# Reviewing a nanobody interface with an archaeal HTH iclR-type protein

A glutamate on the target's N-terminal tail sits where CDR1 and CDR3 of the starting nanobody meet. The target is an archaeal HTH iclR-type domain-containing protein, and the rest of the site includes an acidic patch and one face of a long helix.

Target sequence: MEEKTSFRMVFGDSPIVKVIDFFLDNREFDYSLTDIAKNADIGWSTLHQFWANLVKLGIVTKTRRIGRAELYKLNLNSPLVKKLIDLDTSISKKLLMEELTKQQLKVSA

Starting nanobody: QLQLVESGGGLVQAGGSMRLSCAASRNVRNFIVGWHRQAPGKQRELVAKIYKRFTYYADSVKGRFTISRDNTKNTVYLQMNSLKVEDTAVYYCAAYSPSTGETYWGQGTQVTVSS

The predicted pose of the binder on its target:
């Protein structure tokens, strides 16, 4: 069983959450839809059920075209995406700080 | 089932530098990965941790040690600069999964700092 990210520990493993989680972890690059489905471990047809809404809401944005493939990345200019990043950051930081606190209690006991 | 193998330890003079590597048998991007050390006769102590974009350092090493990660190689590094004799210890890599609660340890690598 693959370990979950902190984001998916909170929001679960639905296909749309997996895709958002993938982009939160991979902000530096753009990807084709084929690569997104593969990396998020979801079906290609499943991705198409919600992809248009993510584009419409400005959560992801088209960057360029390579051959027939259109590439997309997380839209860092979107106020919605900035809030998603802040939430993801807060969850991850909380988990790290909790683990560090447990380490300190274990040593001082 | 996660295996961690440390490497890069050895003998170094005080003031010198050394880089430790922790090679994982699979992707550890969802783990809190860290370095611990144990000097003879002392308790094992936390040195540094990395999780996502966050790092943490023990006060004794802050400013001298840097933890980093290369997910394409499933490897976590500890760059140790300005080494002191008191840094002499066996250094262990550990990986903890917040989602499963499991912790995995490597077997350790010896770092000896001579004056």
């Amino acid at each position: 069983m693959e370990e979950k990210t902190s984001f998916r520990m909170v929001f679960g493993d639905s296909p749309i959450v997996k895709v958002i989680d993938f982009f939160l972890d991979n902000r530096e690059f753009d990807y084709s839809l084929t690569d997104i489905a593969k990396n998020a471990d979801i079906g290609w047809s499943t991705l198409h059920q919600f992809w248009a809404n993510l584009v419409k809401l400005g959560i992801v944005t088209k960057t360029r075209r390579i051959g027939r493939a259109e590439l997309y990345k997380l839209n860092l200019n979107s106020p919605l995406v900035k809030k998603l990043i802040d939430l993801d950051t807060s969850i991850s930081k909380k988990l790290l700080m909790e683990e560090l606190t447990k380490q300190q209690l274990k040593v001082s006991a | 089932q996660l295996q961690l193998v440390e490497s890069g330890g050895g003998l170094v003079q005080a003031g010198g530098s050394m880089r430790l590597s922790c090679a994982a048998s699979r992707n550890v991007r969802n783990f809190i990965v860290g370095w611990h050390r144990q000097a003879p006769g002392k308790q094992r102590e936390l040195v540094a941790k990395i999780y996502k974009r966050f790092t943490y350092y023990a006060d004794s090493v802050k400013g001298r040690f840097t933890i980093s990660r290369d997910n394409t190689k499933n490897t976590v590094y500890l760059q140790m600069n300005s080494l002191k004799v008191e840094d002499t210890a066996v250094y262990y890599c550990a990986a903890y999964s917040p989602s499963t609660g499991e912790t995995y340890w490597g077997q350790g690598t010896q770092v000896t700092v001579s004056s």

Every structure and binding outcome here is a computed prediction, and none comes from an assay. Numbering is sequential along each chain, without an antibody scheme, and residues belong to the binder unless marked as the target's. Each design is built on and compared with the reference, the best design so far.

## 1. I32V

I32 in CDR1 rests against target L96 and E99. With valine there, the design scores far below the reference. It yields no reliable pose, so its contacts cannot be read. Valine is one carbon smaller, and the extra reach of isoleucine may help seat the loop on the helix.

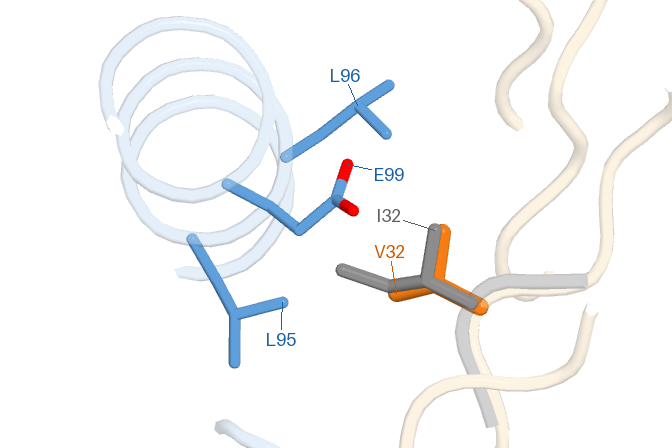
I32V near target L95, L96 and E99, with the old side chain gray, the new one orange and target residues blue. The close-ups each come from a single predicted structure, whose polar contacts are dashed; only those that persist from model to model count as bonds in the text.

## 2. S97K

S97 in CDR3 only grazes target E3. Lysine is predicted to be strongly deleterious. The complex cannot be placed with confidence. A positive charge might seem to suit the nearby glutamate, but the loop may not accommodate so long a side chain.

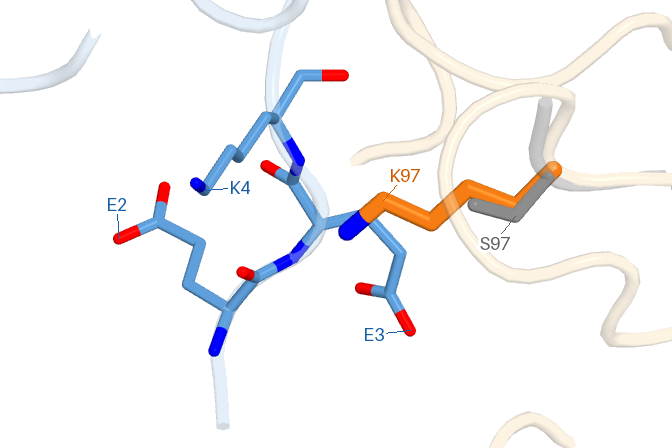
S97K laid onto the earlier design's pose, with target E2, E3 and K4.

## 3. S97T

The same serine, at the edge of target E3, becomes threonine. Predicted binding is weaker. T97 packs against target E3, while Y51 trades target L96 for L95 and a hydrogen bond to S6. N30 loses target T5 and S99 stops packing against target K4, suggesting that even an added methyl group disturbs the fit of the tail.

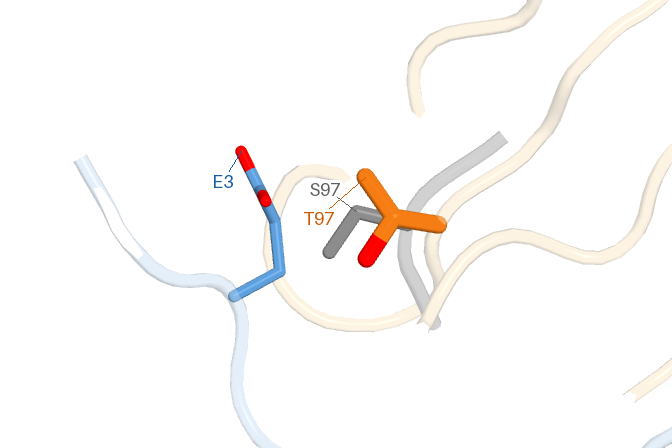
S97T beside target E3.

## 4. P98D

P98 in CDR3 lies against target M9 and L95. Aspartate makes the design far inferior by the score, and no dependable pose emerges. The likely cost is a charge placed against hydrophobic side chains, perhaps compounded by losing proline's restraint on the loop.

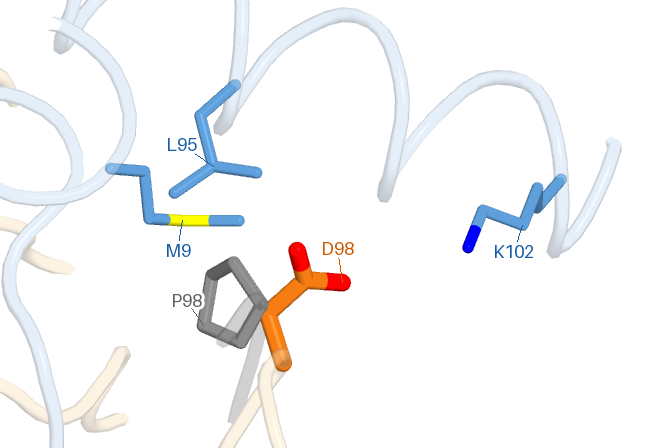
P98D with target M9, L95 and K102.

## 5. Y96T

Y96 in CDR3 leans on target E99. With threonine, predicted affinity decreases. T96 still touches that glutamate and Y51 gains target S6 and L95, but I32 and Y51 leave target L96, and K52 loses its salt bridge to target D25. The smaller residue may let the binder settle differently across the site.

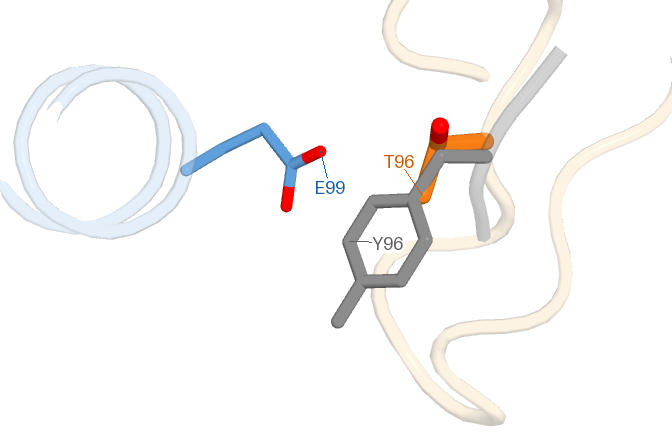
Y96T beside target E99.

## 6. N30F

N30 in CDR1 lies along target E3, K4 and T5 and hydrogen-bonds to the backbone of that E3. The phenylalanine design scores above the reference and replaces it.

F30 gives up the hydrogen bond but covers the same residues, so a broad ring may suit this stretch of tail better than a small amide. Elsewhere, R29 gains a salt bridge to target D21 and packing against target D25. Y51 also hydrogen-bonds to target S6, although that bond appears in designs 3 and 5 and does not ensure improvement.

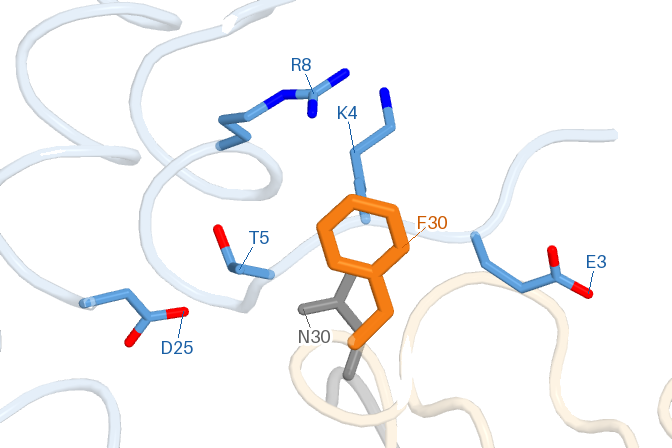
N30F with target E3, K4, T5, R8 and D25.

## 7. R29Y and Y51I

R29 in CDR1 pairs with target D21 and D25, close to the like charge of target R8. Y51 in CDR2 hydrogen-bonds to target S6 and touches target S92 and L95. Together, the edits are predicted to be deleterious.

Y29 hydrogen-bonds to target D25 but cannot form salt bridges. I51 leaves target S6 and contacts only the long helix, where F54 and Y56 also gain packing, while S99 loses its backbone bonds to the tail. Added helix contact seems not to repay the polar losses, though the edits cannot be separated.

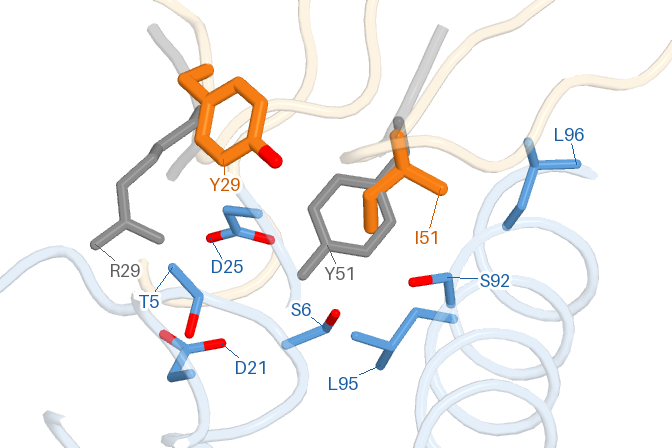
R29Y and Y51I with target S6, D21, D25, S92, L95 and L96.

## 8. R26L

R26 in CDR1 forms a salt bridge with target E3. Leucine is inferior by the score. It makes no lasting target contact, and although S97 and S99 pick up hydrogen bonds to target E3, these neutral partners apparently do not replace the charge pair.

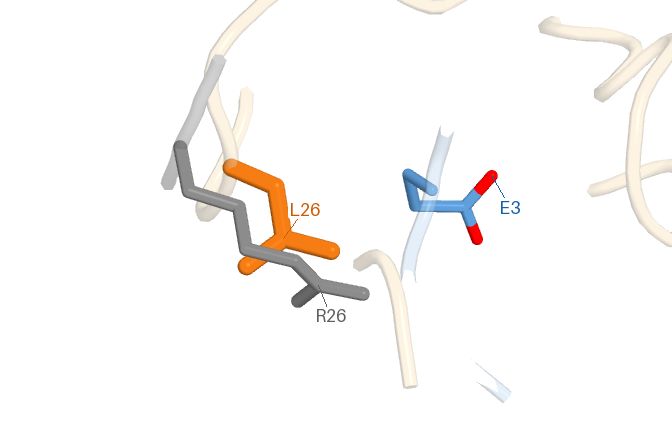
R26L beside target E3.

## 9. R29H

R29, the partner of target D21 and D25, now changes alone. Predicted affinity decreases. H29 only brushes target T5 and D25, and Y51 loses target L95. Histidine is shorter and mostly uncharged, which probably leaves it poorly matched to the acidic patch.

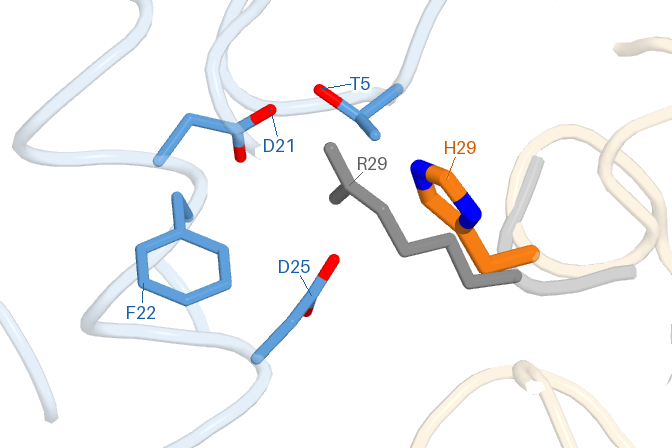
R29H with target T5, D21, F22 and D25.

## 10. R29S and F54Y

R29 bridges to target D21 and D25, while F54 in CDR2 covers target T89, S92 and K93. With both edits, predicted binding is much weaker.

S29 hardly reaches the target, whereas Y54 keeps the ring's contacts and adds a hydrogen bond to target T89. Design 9 makes the lost salt bridges a plausible cause, but a cost from tyrosine cannot be excluded.

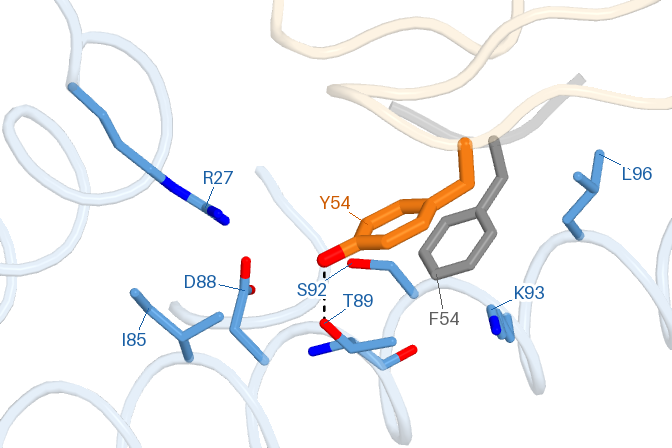
F54Y with target residues including T89, S92, K93 and L96.

## 11. K52H and R53D

In CDR2, K52 pairs with target D21, D25 and D88, and R53 lies against the similarly charged target R27. The edited design scores below the reference.

D53 turns that apparent repulsion into a salt bridge. H52, however, offers only a hydrogen bond to target D88 and contact with target S92. Removing a positive charge from the aspartate cluster may outweigh the new pair, though neither edit is tested alone.

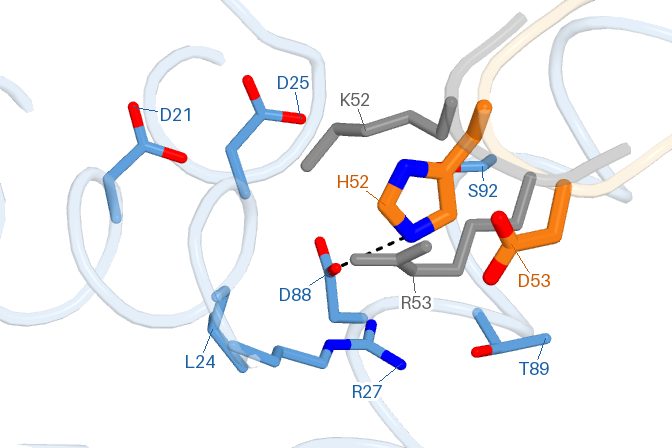
K52H and R53D with target D21, D25, R27, D88 and S92.

## 12. F30E and Y96K

F30 covers target E3, K4 and T5, and Y96 touches target E99. Predicted binding is weaker for this pair of edits.

E30 retains only target T5 and brings negative charge near target D25, while R29 loses target D21. K96 forms a salt bridge with target E99 but also approaches target K102. Lost tail packing and repulsion at position 30 could explain the result, leaving the effect of lysine uncertain.

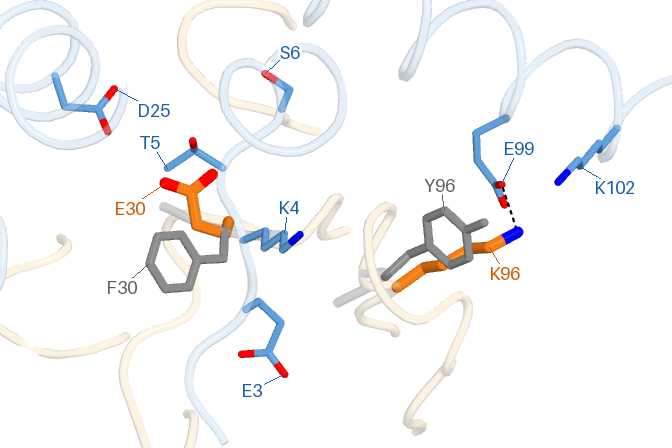
F30E and Y96K with target E3, K4, T5, D25, E99 and K102.

## 13. Y51F and Y96K

Y51 hydrogen-bonds to both the backbone and side chain of target S6, and Y96 rests on target E99. The combination is predicted to be strongly deleterious.

F51 sits on target S92, L95 and L96 without those bonds, K52 loses target T5 and D21, and K96 behaves as in design 12. Both designs that replace Y51 lose target S6 and score lower, which suggests a role for the hydroxyl, but each carries another edit.

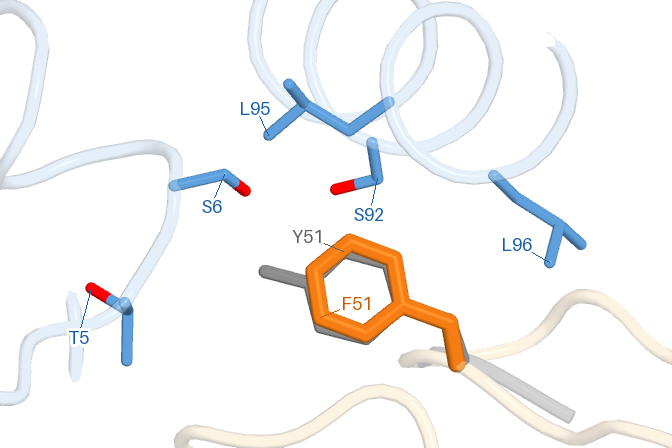
Y51F with target T5, S6, S92, L95 and L96.

## 14. K52R and Y96R

K52 engages target D21, D25 and D88 and touches target T5, while Y96 contacts target E99. With arginine at both positions, predicted affinity increases, and this design becomes the reference.

R52 keeps the aspartate salt bridges and trades target T5 for S92. R96 adds a salt bridge to target E99, despite nearby target K102. Meanwhile, R29 releases target D25 and I32 leaves target L96. Arginine's broad charged group may suit the aspartate cluster, and R96 makes the same contacts as K96 in designs 12 and 13, but neither edit can be credited separately.

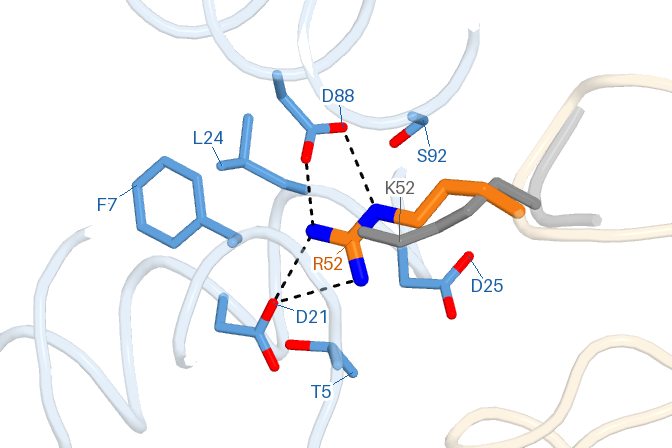
K52R with target T5, D21, D25, D88 and S92.

## 15. S97R

S97 still only skims target E3. Arginine scores far below the reference. R97 gains no firmer contact, while F31 loses target E3, P98 loses target M9, and S99 loses its backbone bond to target K4. As with lysine and threonine, added bulk here probably disturbs how the loops hold the tail.

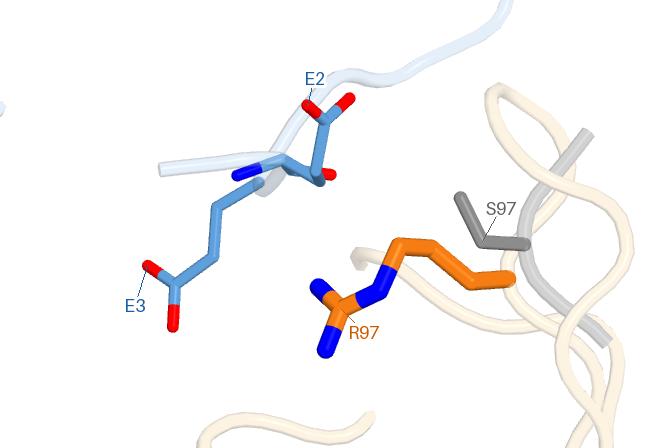
S97R beside target E2 and E3.

## 16. F54V

F54 lies across target T89, S92 and K93. Valine is predicted to be about neutral, and the reference keeps phenylalanine. V54 exchanges target T89 for L96, and N71 gains a backbone bond to target D25. A smaller hydrophobic residue seems able to serve this part of the helix.

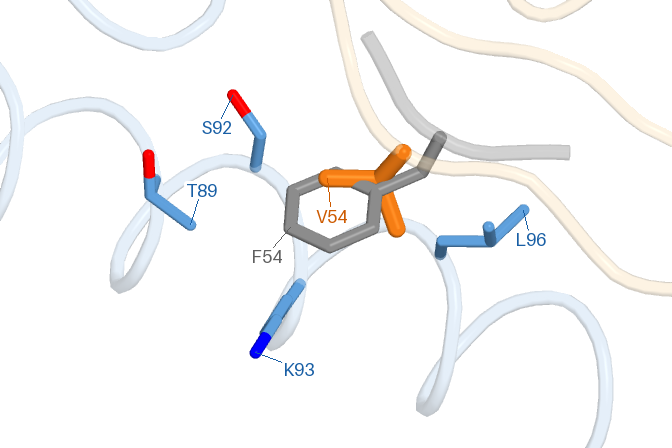
F54V with target T89, S92, K93 and L96.

## 17. I32V and S97R

I32 now touches target L95 and E99, while S97 has only marginal contact with target E3. Predicted affinity decreases sharply.

V32 keeps only target E99. R97 reaches the backbone of target E2, but F31 loses target E3 and K49 loses its salt bridge to target E99. Each edit scores poorly alone in an earlier design, and together they appear to loosen both the tail and helix contacts.

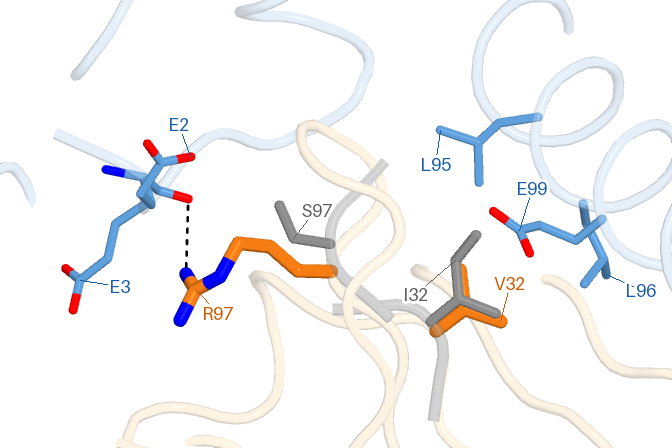
I32V and S97R with target E2, E3, L95, L96 and E99.

## The resulting design

Design 14 is the best overall. It carries N30F, K52R and Y96R, scores far above the start and has a confidently predicted interface.

Final sequence: QLQLVESGGGLVQAGGSMRLSCAASRNVRFFIVGWHRQAPGKQRELVAKIYRRFTYYADSVKGRFTISRDNTKNTVYLQMNSLKVEDTAVYYCAARSPSTGETYWGQGTQVTVSS

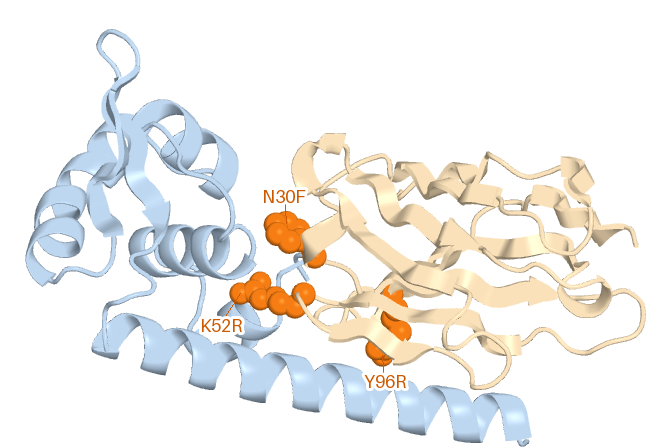
The final complex, with the target pale blue, the binder pale orange and the side chains from N30F, K52R and Y96R as orange spheres.

## What this target wants from a binder

The predictions favor long, positively charged side chains facing the target's acids: R26 at target E3, R29 at target D21, and R52 among target D21, D25 and D88. K49 and R96 meet target E99, although the benefit of R96 is seen only together with R52.

Along the target's N-terminal stretch, they favor an aromatic ring at position 30 and a small serine at 97, with S99 bonding to the backbone. Tyrosine at 51 probably helps by linking target S6 to the long helix. Against that helix, I32 and P98 are preferred over the replacements tried, while position 54 accepts phenylalanine or valine.

The predictions disfavor enlarging residue 97, shortening 32, placing threonine at 96, or removing the positive charge at 26, 29 and probably 52. An acid is disfavored at 98 and probably at 30. A new hydrogen bond or salt bridge often fails to improve predicted binding when existing contacts with the tail or aspartate cluster are lost.